Designing a minibinder against the RING finger protein ZK637.14

The starting design is a 70-residue minibinder that lays two helices against ZK637.14, an uncharacterized RING finger protein from Caenorhabditis elegans.

Target sequence: MSERDAIRAFSHMLETIFVRMRAEGTGSQTDAMQRWLDLYNVGSLPIDKKSYKALRLMDRETTDQQKEDATCAICLDNLQNNVDIPEDHVIKEELKIDPTTFGTTVIVMPCKHRFHYFCLTLWLEAQQTCPTCRQKVKTDKEVEEEERQRNLEELHDSMYG

Starting binder: MSREDIIETLRYLAQAIYYAEILIDLYEKRYEKSSGAERKMTARRLNIVQEIHSLYVSRHQALERELAAL

The two are predicted to dock like this:
Amino acid sequence: MSERDAIRAFSHMLETIFVRMRAEGTGSQTDAMQRWLDLYNVGSLPIDKKSYKALRLMDRETTDQQKEDATCAICLDNLQNNVDIPEDHVIKEELKIDPTTFGTTVIVMPCKHRFHYFCLTLWLEAQQTCPTCRQKVKTDKEVEEEERQRNLEELHDSMYG
Amino acid sequence: MSREDIIETLRYLAQAIYYAEILIDLYEKRYEKSSGAERKMTARRLNIVQEIHSLYVSRHQALERELAAL
């Protein structure tokens, strides 16, 4: 079972148990359950919490282009420092990017906040928001729907011009 | 709670415990293989799941005792 599948299954069980406990008027949601569900619910639906397509569309810089005193708010390290990522890390296949650039890439979000690409990828596994200003980041499902709608509009325009 | 409600809740708790144990194993392996921000985030997620697992094991045991008393 993949980590993503296990997260989905576990979260479904938590929501199910929460509903049953409320209906019975017994027990209260624990702090840990709330922290887990908050991790999921911030900025998107709990199922398919990934934003890899949105990341591909964002502006990119390199670590050596960063200001000397700039820091990544996720790892708290200097943005000029490369991120060392294991060669066999599954995220390299999921992002479908050149693995030689993954550790040296800085993402510039639409809100202009900057993060290491790997660090932002890890953050977006749980929260579809900018770590600094909490601006929403589109999920892969949302990007796919927008692409489908745009393609339909382009087809219609070419037919009726 | 009715006997039927307790039995059904026990089944959901058992499933949640099962998936929690899978997540604990996956997060422990990811923690061992990772460093920096990834390790730190994995540790936070692992701690949350471990806390929930412990609470659900305790709740499952309490409901088993309640069912036996009916």
């Amino acid at each position: 079972m993949s980590e993503r599948d296990a997260i989905r299954a576990f979260s479904h069980m938590l929501e199910t148990i929460f509903v049953r406990m409320r209906a019975e008027g017994t027990g209260s949601q624990t702090d840990a359950m709330q922290r887990w569900l908050d991790l999921y619910n911030v900025g998107s639906l709990p199922i398919d919490k990934k934003s890899y397509k949105a990341l591909r569309l964002m502006d990119r810089e390199t670590t050596d282009q960063q200001k000397e005193d700039a820091t990544c708010a996720i790892c708290l390290d200097n943005l000029q420092n490369n991120v060392d990522i294991p060669e066999d890390h599954v995220i390299k296949e999921e992002l479908k990017i050149d693995p030689t650039t993954f550790g040296t890439t800085v993402i510039v979000m639409p809100c202009k906040h900057r993060f290491h690409y790997f660090c932002l990828t890890l953050w977006l596994e749980a929260q579809q928001t900018c770590p600094t200003c909490r601006q929403k980041v589109k999920t892969d499902k949302e990007v796919e729907e927008e692409e489908r709608q745009r393609n339909l509009e382009e087809l219609h325009d070419s037919m009726y011009g | 709670m009715s006997r039927e409600d307790i039995i059904e809740t026990l089944r959901y708790l058992a499933q949640a415990i099962y998936y929690a144990e899978i997540l604990i194993d996956l997060y422990e392996k990811r923690y061992e293989k990772s460093s920096g921000a990834e390790r730190k985030m994995t540790a936070r997620r692992l701690n949350i799941v471990q806390e929930i697992h412990s609470l659900y094991v305790s709740r499952h045991q309490a409901l088993e005792r309640e069912l036996a008393a009916l």

Binder helix 1 runs along the target's N-terminal helix, covering hydrophobic F10, M13 and I17 between charged E3 and R20. Binder helix 2 meets target A32, R35 and W36 and reaches L122. All structures and changes in binding described here are computed, not measured. Each round modifies the parent, the best design so far.

1. T9F/Y19V/L26I alters helix 1, where T9 hydrogen-bonds to target R20, Y19 covers target M1, A9, F10 and M13, and L26 touches target E3. The combination is predicted, with some doubt, to disfavor complex formation and is dropped. The pose shifts: F9 meets target I17 and R20, while V19 gains target A6 but loses M1 and M13. Valine may be too small here, though no variant tests it alone.

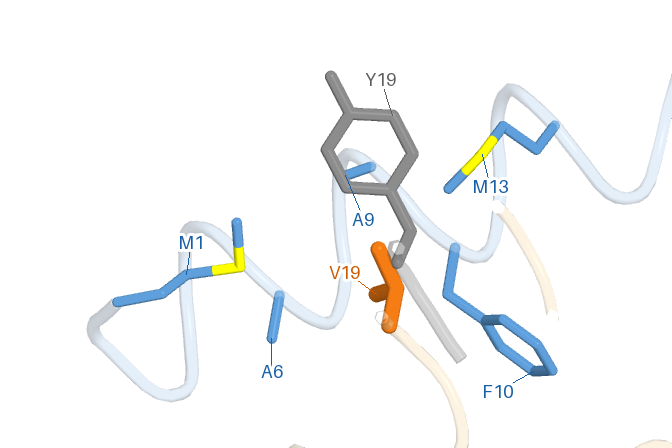
Y19V beside target M1, F10 and M13, with the old side chain gray, the new one orange and target residues blue. In every panel, a dashed line is a polar contact in that particular model; the text follows the consensus of the predictions, so the two can differ.

2. E8Q/A16I/E51F replaces two glutamates that form salt bridges with target R20 and R35, and an alanine lying against target M13. The variant's predicted grip loosens greatly, so the parent stays. No reliable pose emerges. Lost charge pairing or crowding at binder position 16 could be responsible, but there are no trustworthy contacts to judge by.

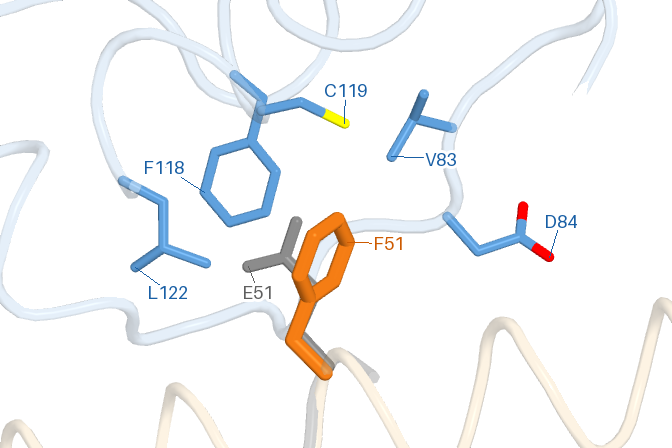
E51F, with the old binder laid onto the new pose, near target V83, F118 and L122.

3. T9F/R30K/R44Y changes the threonine bonded to target R20, an arginine paired with target E3 and E125, and an arginine with no steady partner. This binder is predicted to engage the target more tightly than the parent does, and replaces it. F9 rests on target I17, R20 and M21, K30 keeps the bridge to target E3, and Y44 grazes target R35. Burying the phenyl ring plausibly helps, although T9F did not rescue round 1.

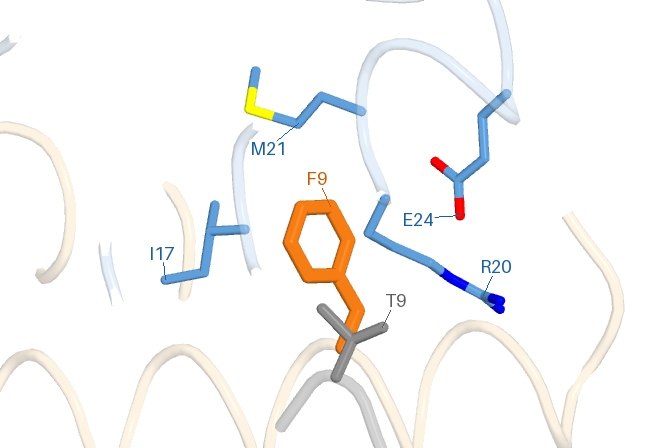
T9F among target I17, R20, M21 and E24.

4. R45Q removes an arginine that, in this parent, lies on target L39 and hydrogen-bonds to Y40. The substitution likely leaves complex formation unaffected and is not kept. Q45 turns toward target A126, and new contacts nearby may offset the lost bond.

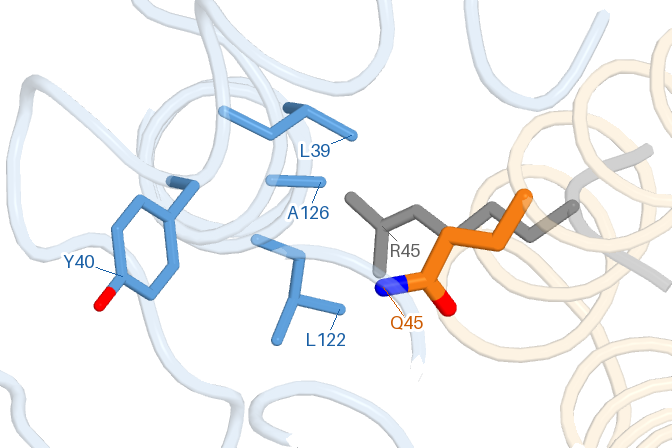
R45Q with target L39, Y40, L122 and A126.

5. L26K puts a positive charge where leucine touches target E3. The modelled grip neither tightens nor loosens, and the parent stands. K26 hydrogen-bonds to the backbone of target M1 and lies along S2 and E3 without forming a salt bridge. Polar contacts at a chain end may gain little over contact with water.

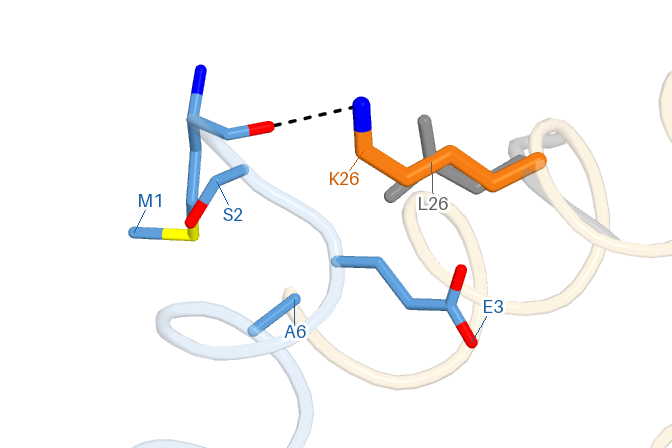
L26K beside target M1, S2, E3 and A6.

6. D5Q neutralizes an aspartate paired with target R20. The variant is expected to engage the target about as tightly as the parent and is set aside. Q5 makes a backbone hydrogen bond with that arginine instead, suggesting that this particular salt bridge is dispensable.

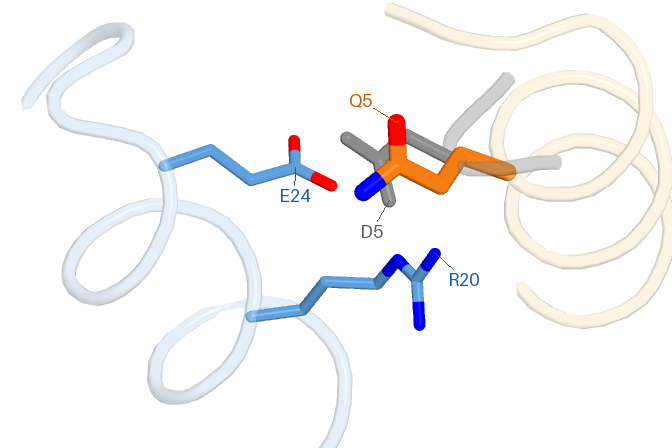
D5Q near target R20 and E24.

7. In M1N/Y12L/M41Y/R45V, the outgoing M1 touches target E24, Y12 covers target M13, T16 and I17, M41 meets target I74 and L122, and R45 bonds to target Y40. Together they likely leave complex formation unchanged, and none is retained. N1 and V45 make little contact, but L12 keeps the tyrosine's partners and Y41 takes over the bond to target Y40. Position 12 apparently needs no ring.

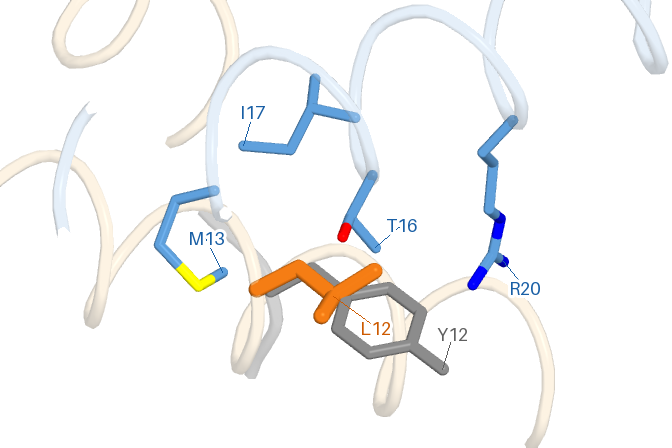
Y12L against target M13, T16, I17 and R20.

8. Y12E swaps the same tyrosine, lying on target M13, T16 and I17, for an acid. The computed grip tightens, and this variant becomes the parent. E12 forms a salt bridge with target R20, while binder D5 loses its own and binder L13 regains target I17. Charge pairing from position 12 seems worth more than the ring's packing.

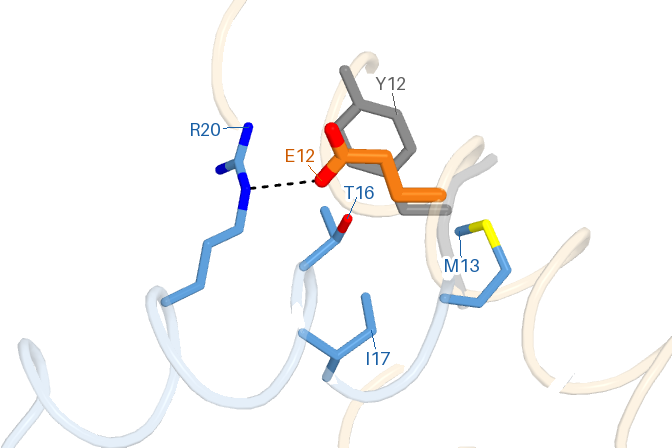
Y12E with target M13, T16, I17 and R20.

9. M1Q/Q15F/M41L changes residues that respectively brush target R20 and E24, touch M13, and rest on L122 and W123. The modelled binder engages about as tightly as the parent, which stays. Q1 remains peripheral, F15 meets the same methionine, and L41 only skims target L122 and A126. Little new surface appears to be buried.

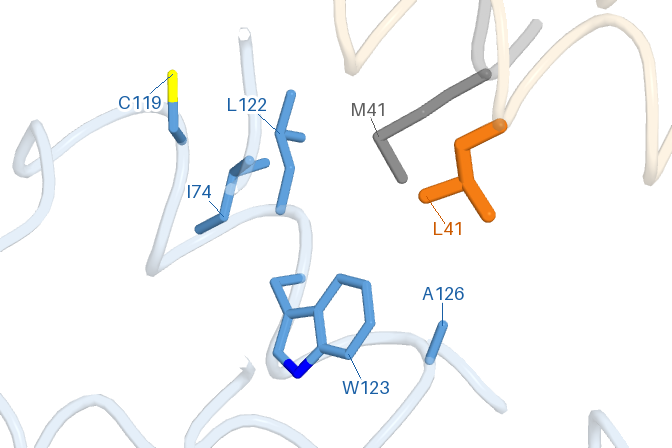
M41L near target L122, W123 and A126.

10. In L26I/Y27F/M41F/S54D, the old L26 grazes the target's N-terminus, Y27 touches target E3 and W36 and bonds to Y40, M41 meets target L122 and W123, and S54 has no steady partner. The set is predicted to favor complex formation and is carried forward. I26 settles on target E3, F27 keeps the ring's packing, F41 covers target L122 and A126, and D54 stays free. Binder R45 also gains a bridge to target E3. That bridge and the nonpolar packing may both contribute, but no substitution is isolated.

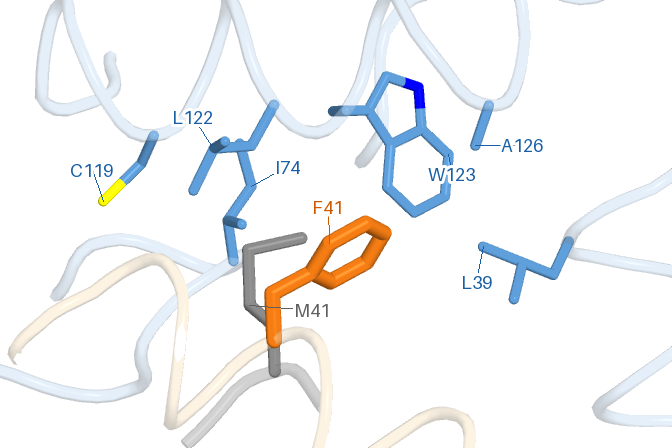
M41F among target L39, L122, W123 and A126.

11. E12D/I26Y/I48T shortens the acid paired with target R20 and replaces two isoleucines, one on target E3 and one on R35 and W36. The predicted grip is essentially unchanged, so the parent remains. D12 preserves the salt bridge, while Y26 hydrogen-bonds to the target M1 backbone and T48 to target R35. At position 12, charge seems to matter more than length.

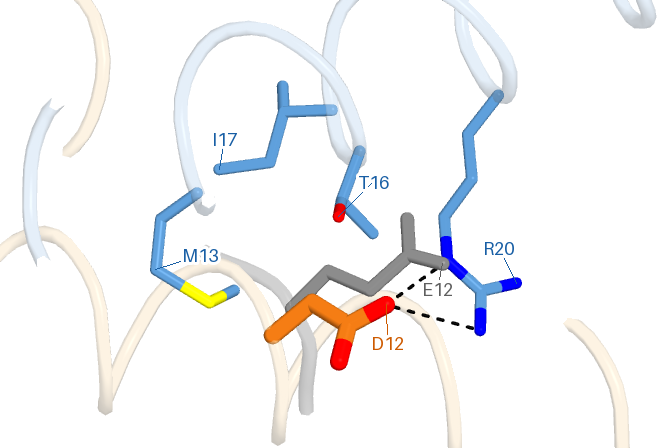
E12D beside target M13, T16, I17 and R20.

12. L55W enlarges a leucine touching target M21 and Q29. This binder is expected to hold the target about as tightly as the parent does and is not adopted. W55 reaches target I17, M21, T30 and M33, but binder Y19 loses target F10, so gains and losses may cancel.

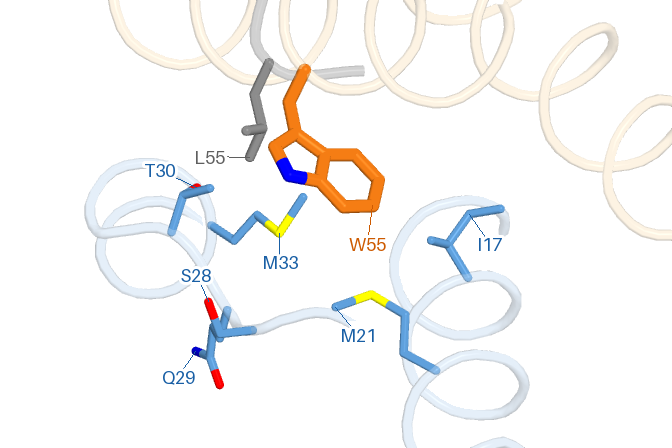
L55W among target I17, M21, Q29, T30 and M33.

13. L23W/I26R/I48V/R59H replaces a leucine nestled among target A6, I7, F10 and W36, the isoleucines of round 11, and an arginine paired with target E24. The set is predicted to strongly disfavor complex formation and is discarded. W23 adds target E3, R26 makes only glancing contacts, V48 keeps its partners, and H59 trades the salt bridge for a hydrogen bond. Binder Y19 loses target M1 and A9, perhaps because tryptophan wedges the helices apart.

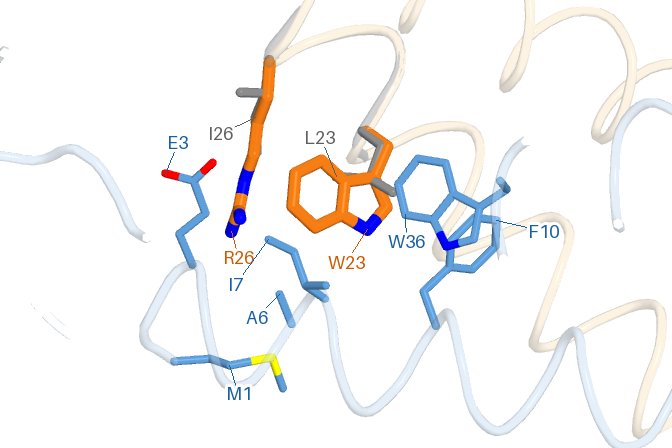
L23W/I26R, with the old binder laid onto the new pose, near target E3, A6, I7, F10 and W36.

14. In I26L/F41E/I48T/I52V, those two isoleucines change again, along with F41 on target L122 and A126, and I52 amid target F10, L14, A32, M33 and W36. The modelled grip loosens, and the parent is kept. L26 and T48 retain their partners, but E41 leaves its hydrophobic patch and V52 no longer reaches target W36. Since round 11 tolerated I48T, these packing losses are the likelier causes.

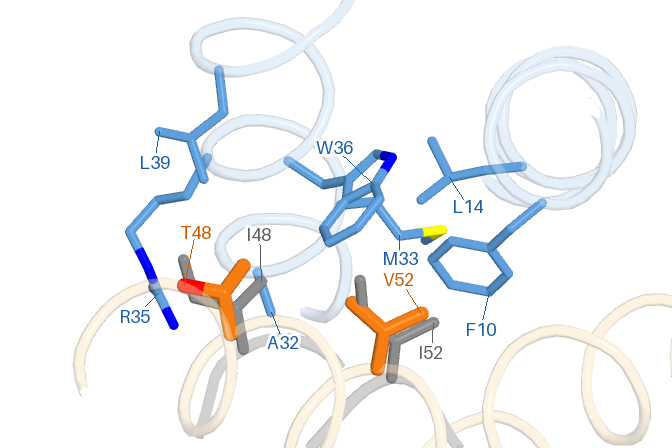
I48T/I52V against target F10, L14, A32, R35 and W36.

15. E12Y/G36R/F41Q replaces the acid paired with target R20, a loop glycine without target contacts, and the ring on target L122 and A126. The variant is predicted to engage less tightly than the parent and is dropped. Y12 packs without a salt bridge, R36 stays free, and Q41 touches target L122 and bonds to the W123 backbone. Round 8 implicates the lost acid, though a polar residue at 41 may add to the cost.

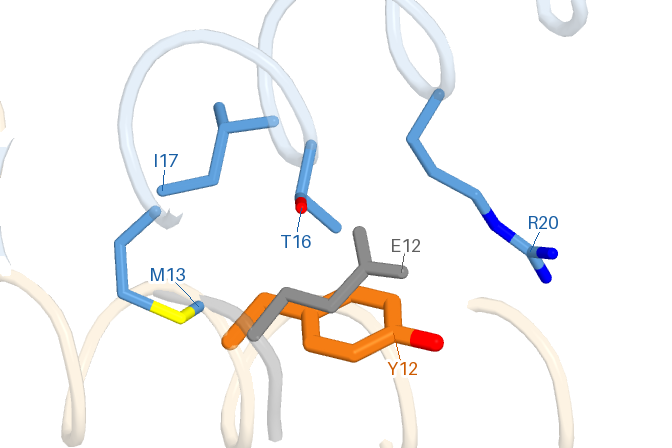
E12Y beside target M13, T16, I17 and R20.

The best design comes from round 10 and carries T9F/Y12E/L26I/Y27F/R30K/M41F/R44Y/S54D. Its modelled interface is confident, and its predicted binding is far better than that of the starting design.

Final binder: MSREDIIEFLRELAQAIYYAEILIDIFEKKYEKSSGAERKFTAYRLNIVQEIHDLYVSRHQALERELAAL

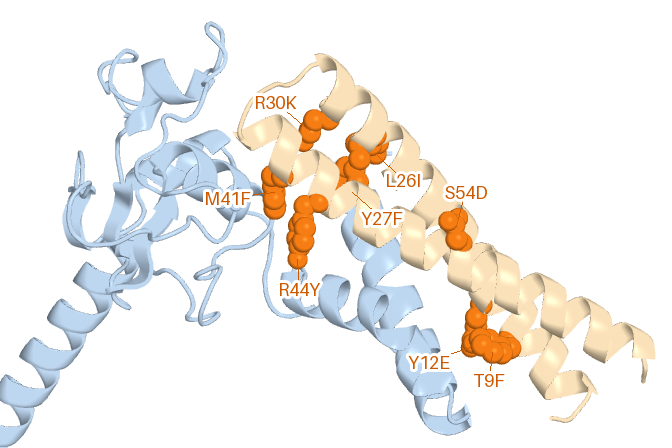
The final complex, with the target pale blue, the binder pale orange and side chains that differ from the start as orange spheres.

The predictions favor a hydrophobic center with charged edges. In the center, binder Y19, L23, F27 and I52 cover the surface around target F10 and W36. Phenylalanines at binder positions 9 and 41 extend the packing to target I17 and L122, though neither is tested alone. The clearest single preference is an acid at binder position 12, facing target R20. Binder K30 and R45 pair with target E3, binder E51 with target R35, and binder R59 with target E24. Positions 5, 26 and 55 tolerate some change. On the evidence of combined substitutions, the predictions discourage shrinking binder positions 19 or 52, enlarging 16 or 23, making 41 strongly polar, and removing the acids at 8 and 51 together.